# Mutating a minibinder against the pEK499-p136 HEPN domain-containing protein

The target is the bacterial pEK499-p136 HEPN domain-containing protein.

Target sequence: MGATVGEINRNDYTTELGEFLLVFNATENLLNDIVSHLLERLHKKDRYPEDMFDRRLWILELICEAFKPMHAPDFEKLRELNRTRNELAHGHMRTNPNTGEVDIVKAKDCSWGKGRKITPDRIRIASSLAKACYKDLDAMTPYIWFAHTPPKVVW

Starting binder: LKFETNAELYNQALKEGVQPGLWKREDGRWVLKVSNDGKEETFVSDDPDELVAKGLEKMVEIMERKRQ

A model of the two together, with the target as the first chain:
Amino acid sequence: MGATVGEINRNDYTTELGEFLLVFNATENLLNDIVSHLLERLHKKDRYPEDMFDRRLWILELICEAFKPMHAPDFEKLRELNRTRNELAHGHMRTNPNTGEVDIVKAKDCSWGKGRKITPDRIRIASSLAKACYKDLDAMTPYIWFAHTPPKVVW
Amino acid sequence: LKFETNAELYNQALKEGVQPGLWKREDGRWVLKVSNDGKEETFVSDDPDELVAKGLEKMVEIMERKRQ
Repeated sequence: MGATVGEINRNDYTTELGEFLLVFNATENLLNDIVSHLLERLHKKDRYPEDMFDRRLWILELICEAFKPMHAPDFEKLRELNRTRNELAHGHMRTNPNTGEVDIVKAKDCSWGKGRKITPDRIRIASSLAKACYKDLDAMTPYIWFAHTPPKVVW
Repeated sequence: LKFETNAELYNQALKEGVQPGLWKREDGRWVLKVSNDGKEETFVSDDPDELVAKGLEKMVEIMERKRQ
């Protein structure tokens, strides 16, 4: 009985985690594309296009602070997204022997009952955050890409 | 013709030779140009957000005409 419940909970957990990682990776790829495009506009080669999410985000924030674009993403939400991804990527899956519930705790917090539980519902909320971050990044892209006017003008 | 993201739309527009351009004039007004095959359409507004929306619409419109 408990093993069957544990198997159902584990499948729900892995399905939601898989969805989150797909959406996060799409968000990371879009961030990288934006940073690379902006660096090219600044006549700089993008030397580290596969650097850590934090580093790429910091570069974008620096550019946005310097140039004050009409639309900038919510950097605090992007940082929260990255923290959530790190928690999920480094989590240790456990099954509660009494209830069959599956959760993730941080690898360093292996003590039972300590650390944050990460439920499938919390993963769904994280996926919603990732989708919102993607839309926010996507909304800024026309303001970047449309700025490539034909070179015949004073520009 | 449906695009889920602006990135998909822009990449397809580039492949088909549809090019947008947006800049601010010295008088403070914003200009959007959308060019295709050497022809340009120009739009002017005080609100750059209106021009971005117009540009996205116009790029789709041009690509749809090419498919008819």

All structures and binding changes here come from computation, and none has been checked by experiment.

## A7N+V52N+G55V

A7N+V52N+G55V is predicted to diminish binding sharply relative to the starting binder, the initial template. In the template, A7 in helix 1 rests on target W145, while V52 in helix 2 sits against target P142, Y143 and F146. G55 only grazes that phenylalanine. The mutant cannot be placed reliably on the target. A polar asparagine probably suits the greasy patch facing position 52 poorly, but the three effects cannot be separated.

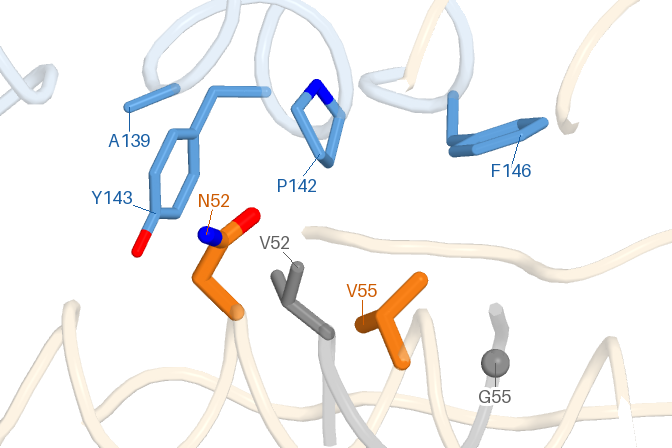
V52N+G55V near target P142, Y143 and F146, with old side chains in gray, new ones in orange and target residues in blue. These views use one predicted model apiece and draw its polar contacts as dashes; a bond that most other predictions lack is treated as absent in the text.

## V52W

V52W alone is predicted to diminish binding severely. Valine fits against target P142, Y143 and F146, whereas tryptophan yields no dependable model of the complex. Both are hydrophobic, so the likely problem is too little room for an indole ring.

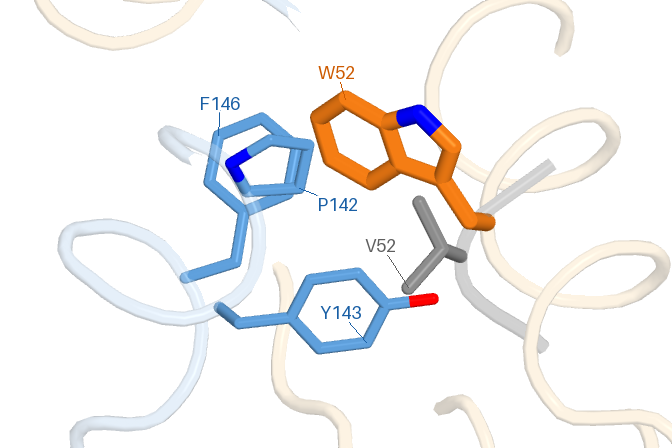
V52W beside target P142, Y143 and F146.

## A7E+G21S+W30Y

Predicted binding is essentially unchanged by A7E+G21S+W30Y, which is not kept. E7 hydrogen-bonds to target Y134, but gives up alanine's contact with W145 and brings its negative charge close to target D33. In the binder's strands, S21 gains a hydrogen bond to target H148, Y30 loses the tryptophan's contact with target M70, and L32 leaves target F146. Gains and losses may simply cancel.

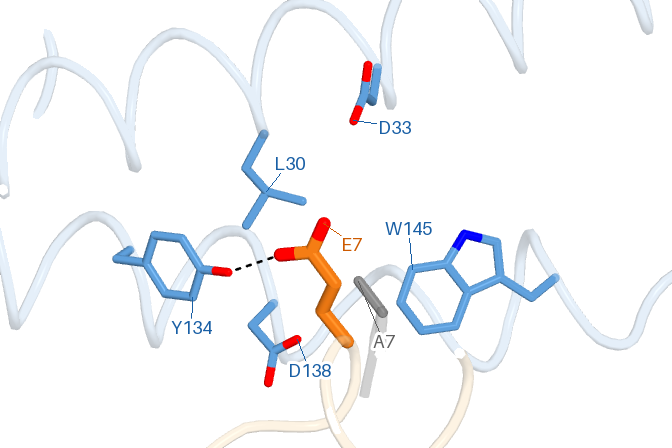
A7E among target D33, Y134, D138 and W145.

## P48Q

P48Q is predicted to boost binding and joins the template. This helix 2 position trades proline's contact with target M70 for glutamine lying against target Y143. Elsewhere, binder Y10 gains a hydrogen bond to the backbone of target W145, while L32 and V52 lose contact with target F146. The longer, more flexible side chain may let the helix settle more favorably.

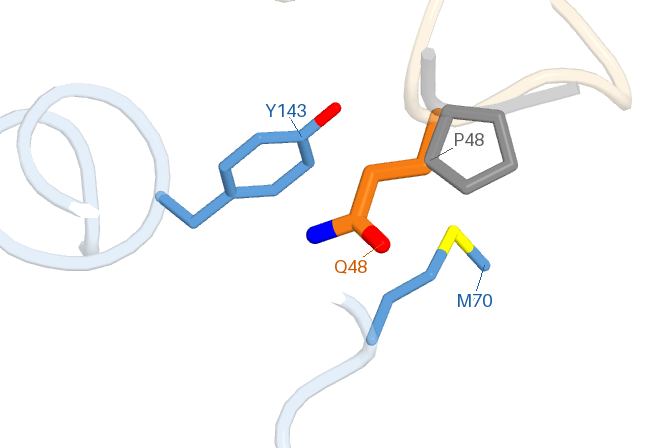
P48Q with target M70 and Y143.

## N6Y+D49S+M59R

The computation has N6Y+D49S+M59R greatly diminishing binding. In the template, N6 hydrogen-bonds with target D138 and touches P142, D49 hydrogen-bonds to target Y143, and M59 lies on target F146. No trustworthy arrangement emerges for the mutant. Extra bulk at 6, shorter reach at 49 or a charge beside the target's phenylalanine could each be responsible.

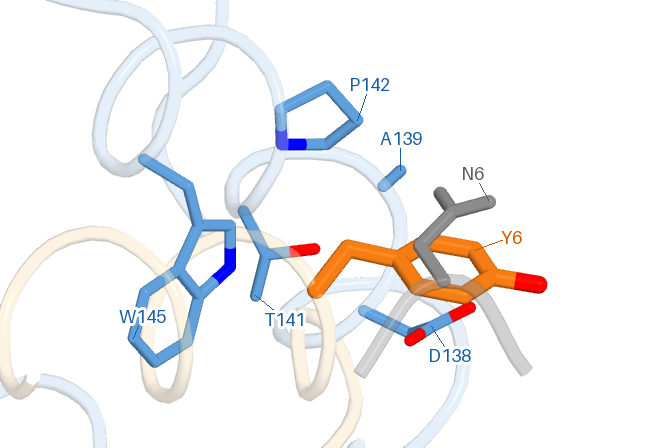
N6Y, laid onto the template's pose, near target D138, T141, P142 and W145.

## G21I+L22H+V52F

G21I+L22H+V52F is expected to diminish binding drastically. L22 in strand 1 holds target F146 through both side-chain packing and a hydrogen bond between backbones, and G21 lies at the edge of the same site. The mutant's placement is too uncertain to read contacts from. Crowding by F52 would agree with V52W, though the more polar H22 or bulkier I21 may also contribute.

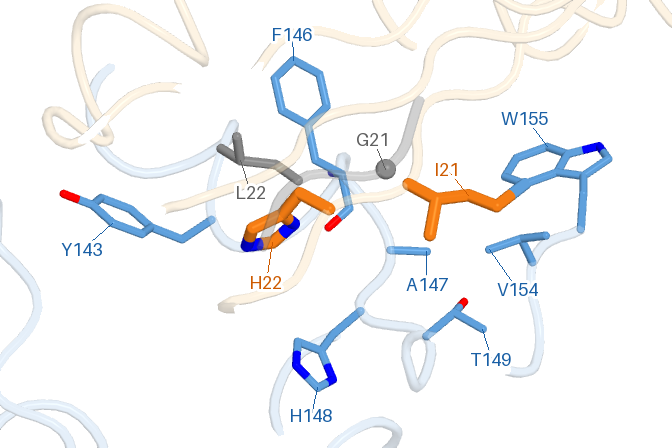
G21I+L22H near target Y143, F146, A147 and H148.

## A7Y

With A7Y, predicted binding stays about level, so the template keeps alanine. The tyrosine preserves the backbone hydrogen bond to target D138, reaches target L30, D33 and W145, and hydrogen-bonds to D33. Meanwhile, binder Y10 loses its hydrogen bond to the W145 backbone, which may offset the added contacts.

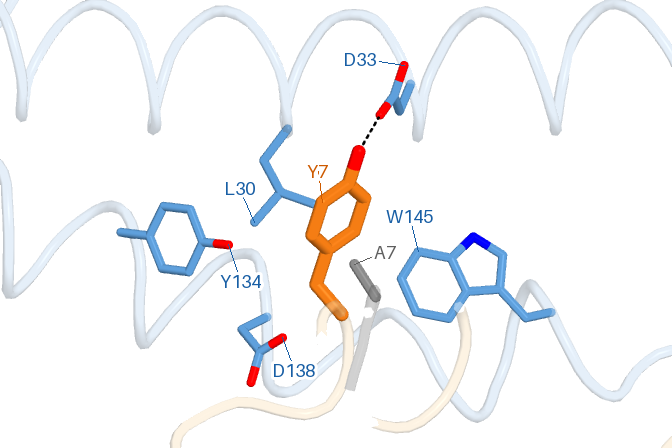
A7Y among target L30, D33, D138 and W145.

## N6Q

N6Q is predicted to diminish binding steeply. N6, in helix 1, nestles against target D138 and P142 and exchanges hydrogen bonds with D138 that involve each residue's backbone. Glutamine offers the same amide one carbon farther out, yet gives no convincing complex. This suggests that the site depends on asparagine's exact reach.

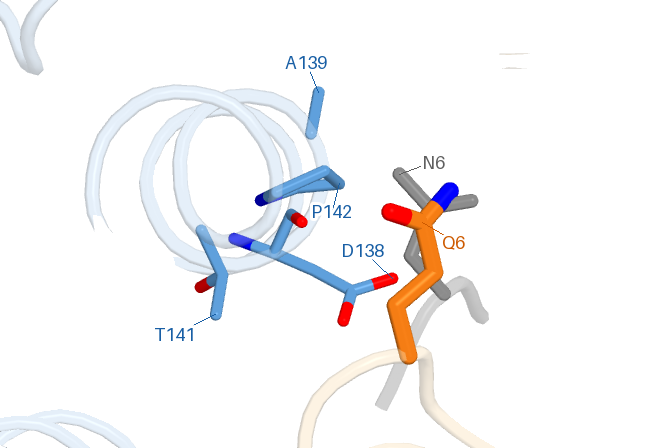
N6Q beside target D138, A139, T141 and P142.

## D49L

In the prediction, D49L diminishes binding heavily. The aspartate in helix 2 accepts a hydrogen bond from target Y143, which a leucine side chain cannot do, and the mutant has no well-defined position on the target. A polar partner for the tyrosine hydroxyl seems to matter more here than extra hydrophobic surface.

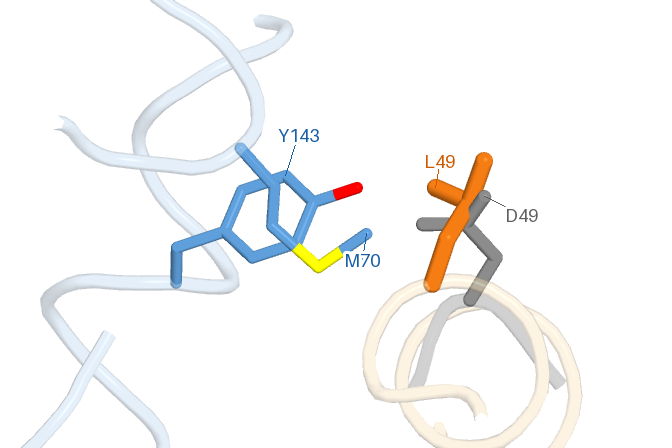
D49L with target M70 and Y143.

## Y10F

Y10F is predicted to boost binding and is carried forward with P48Q. Removing the hydroxyl ends this helix 1 residue's hydrogen bond to the backbone of target W145, but the ring still lies against that tryptophan. Binder N11 now hydrogen-bonds to target H37, and the P20 backbone to target R41, while A7 loses its bond to target D138. Shedding the hydroxyl plausibly frees the binder to seat itself better.

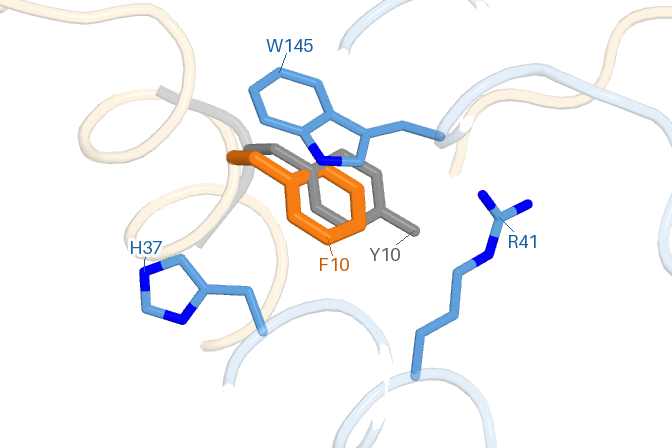
Y10F near target H37, R41 and W145, with the old binder laid onto the new pose.

## L51Q

Modelled binding diminishes with L51Q, so leucine stays. L51 in helix 2 makes no lasting contact with the target, and glutamine merely brushes target F146. The interface contacts do not explain this result.

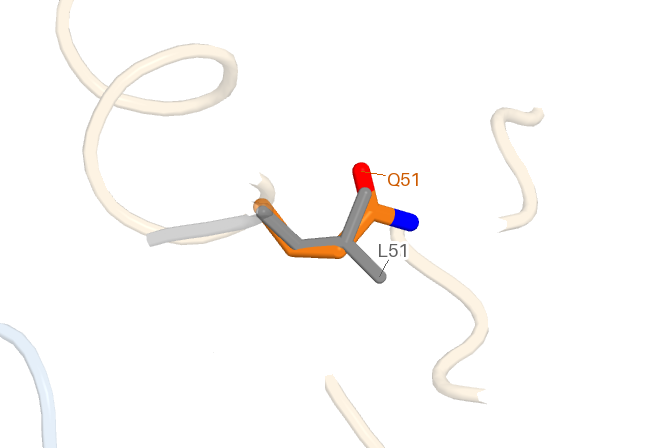
L51Q, with no target residue close enough to be drawn.

## F10M

F10M makes little difference to predicted binding and is not adopted. Methionine keeps the contact with target W145 and extends to H37 and T141. Binder M59 also reaches W145, but N11 loses its hydrogen bond to target H37. A flexible hydrophobic chain can apparently stand in for the ring.

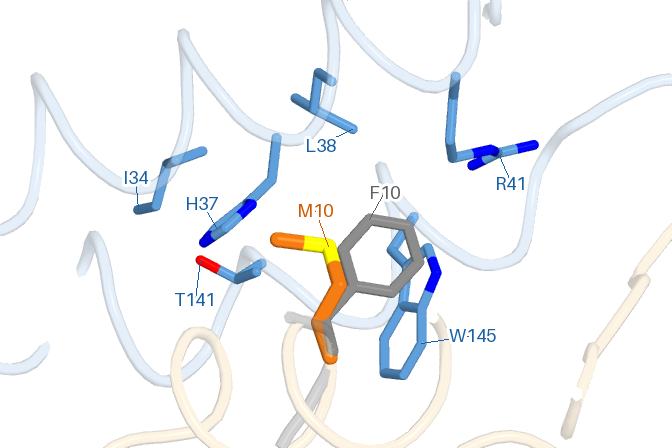
F10M among target H37, T141 and W145.

## W23E

W23E is expected to boost binding, making the template Y10F+W23E+P48Q. The tryptophan in strand 1 has no consistent target contact, whereas E23 lies against target H148 and hydrogen-bonds to it through the backbone. The L22 backbone also bonds to H148, and the A7 backbone to target H37. Since these bonds use the binder's main chain, the benefit may come from better strand placement more than from charge.

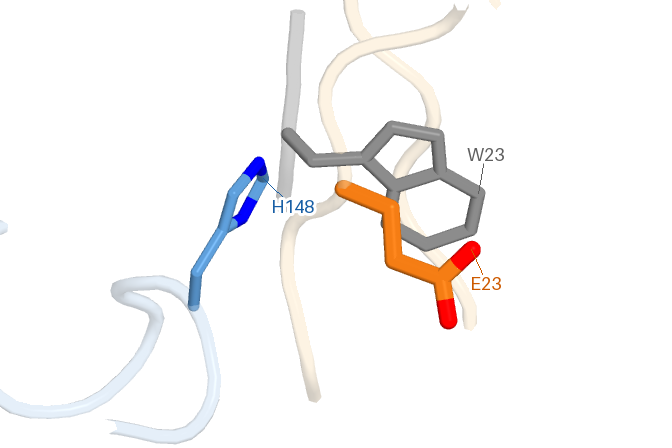
W23E beside target H148.

## A7Y on Y10F+W23E+P48Q

On this template, A7Y is predicted to diminish binding strongly. The tyrosine contacts target D33, H37 and W145, but alanine's backbone hydrogen bond to H37 disappears. Although Q48 regains target Y143, binder N11, L14 and P20 lose contacts with target H37, E40 and R41, respectively. The same mutation is neutral on the P48Q template, so its bulk probably conflicts with this particular seating of helix 1.

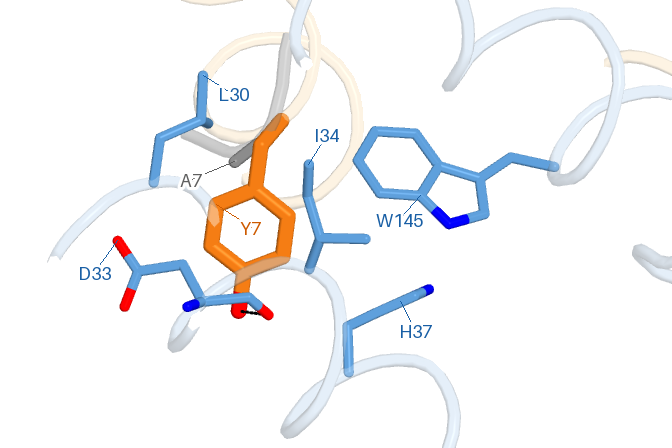
A7Y among target L30, D33, H37 and W145.

## T5V+L22I+K24G

Computed binding diminishes dramatically with T5V+L22I+K24G. In the template, loop residue T5 touches target L30 and Y134, L22 grips target F146, and the backbones of L22 and K24 hydrogen-bond to target H148. The mutant gives no reliable binding geometry. Altered branching at 22 and a flexible glycine at 24 could unsettle strand 1, but T5V cannot be ruled out.

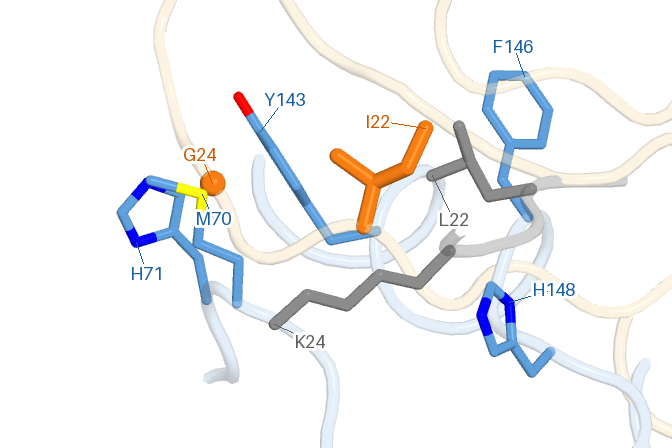
L22I+K24G, laid onto the template's pose, near target M70, Y143, F146 and H148.

## F10N

F10N is predicted to diminish binding. In the current template, F10 spans target T141, P142, W145 and F146, of which asparagine retains only W145. The binder shifts: A7 switches its backbone hydrogen bond from target H37 to D138, and N11 loses its bond to H37. A small polar residue likely covers this nonpolar surface too poorly.

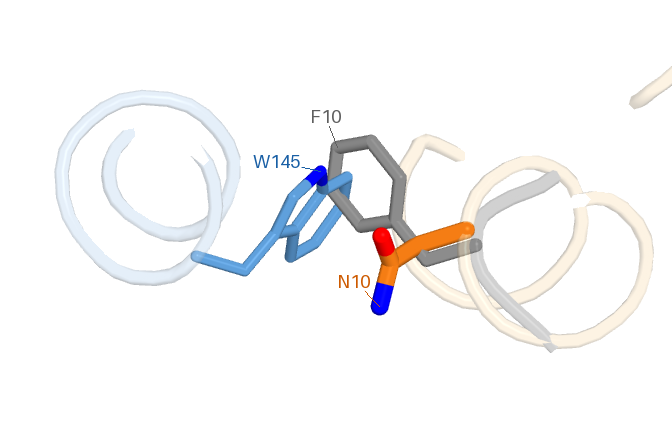
F10N beside target W145, with the old binder laid onto the new pose.

## M59I

According to the prediction, M59I diminishes binding by a wide margin. Either side chain touches target F146 from helix 2, so the local contacts offer no explanation. Farther away, binder L14 leaves target E40 and L22 loses its backbone bond to target H148. The shorter, β-branched isoleucine may disturb how the binder's helices and strands fit together.

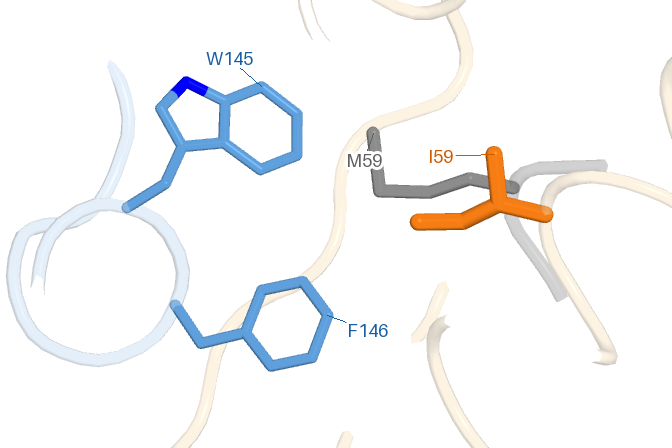
M59I with target W145 and F146.

## A7Y+F10I+L51Q

A7Y+F10I+L51Q is predicted to boost binding, and all three mutations enter the template. Y7 lies against target L30, D33, T141 and W145, hydrogen-bonds to D33, and makes a backbone bond to target D138 in place of H37. I10 covers the same target residues as F10, while Q51 only skims target F146. Binder N6 loses its bond to the D138 backbone, and N11 its bond to H37.

Separately, A7Y is neutral or very harmful in the predictions, and L51Q is harmful. The smaller I10 may make room for Y7, but no mutant tests F10I alone, so the credit belongs to the combination.

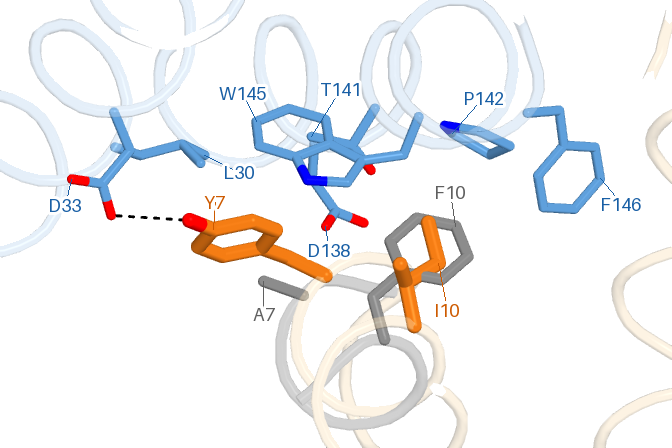
A7Y+F10I near target L30, D33, T141, W145 and F146, with the old binder laid onto the new pose.

## Y7E

Y7E is predicted to diminish binding greatly, so tyrosine remains. Glutamate keeps the backbone bond to target D138 but loses the ring's packing and the hydrogen bond to target D33, placing a like charge near that aspartate instead. Binder I10 and V52 also lose target T141 and F146, respectively. Because E7 is tolerated in A7E+G21S+W30Y, where it replaces alanine, losing the tyrosine may matter more than the repulsion.

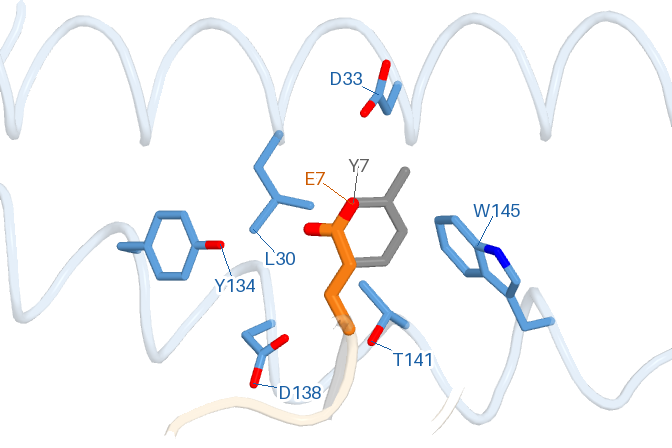
Y7E among target L30, D33, D138, T141 and W145.

## The final design and what the target wants

The best design is A7Y+Y10I+W23E+P48Q+L51Q. Its interface is modelled with confidence, and it is predicted to bind far better than the starting binder.

Final sequence: LKFETNYELINQALKEGVQPGLEKREDGRWVLKVSNDGKEETFVSDDQDEQVAKGLEKMVEIMERKRQ

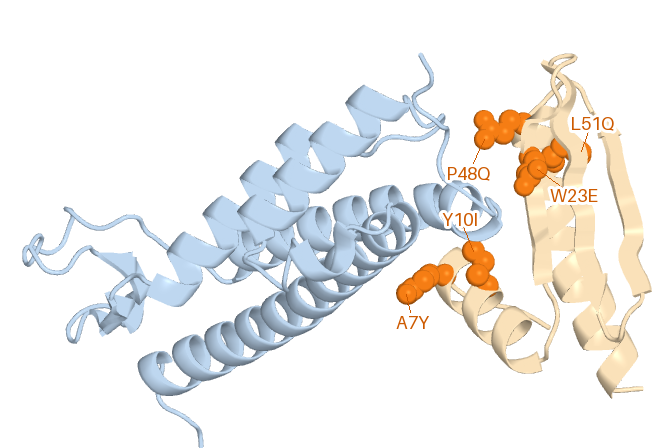
The final complex, with the target in pale blue, the binder in pale orange and side chains that differ from the start as orange spheres.

The predictions favor hydrophobic cover over target P142, Y143, W145 and F146, supplied by binder I10, P20, L22, V52, L56 and M59. Shape matters, with compact valine preferred to tryptophan at 52 and unbranched methionine to isoleucine at 59. Position 10 is more forgiving, taking phenylalanine, methionine or, in combination, isoleucine.

Around that patch, they favor well-placed polar groups: asparagine at 6 for target D138, aspartate at 49 and glutamine at 48 for target Y143, glutamate at 23 beside target H148, and the L22 backbone paired with target F146. Tyrosine at 7 extends the interface to target L30 and D33, but appears in an improved design only alongside I10 and Q51.

They argue against lengthening N6, making position 49 hydrophobic, crowding position 52 with a large ring, putting a small polar residue at 10, or trading a well-seated Y7 for an acid next to target D33.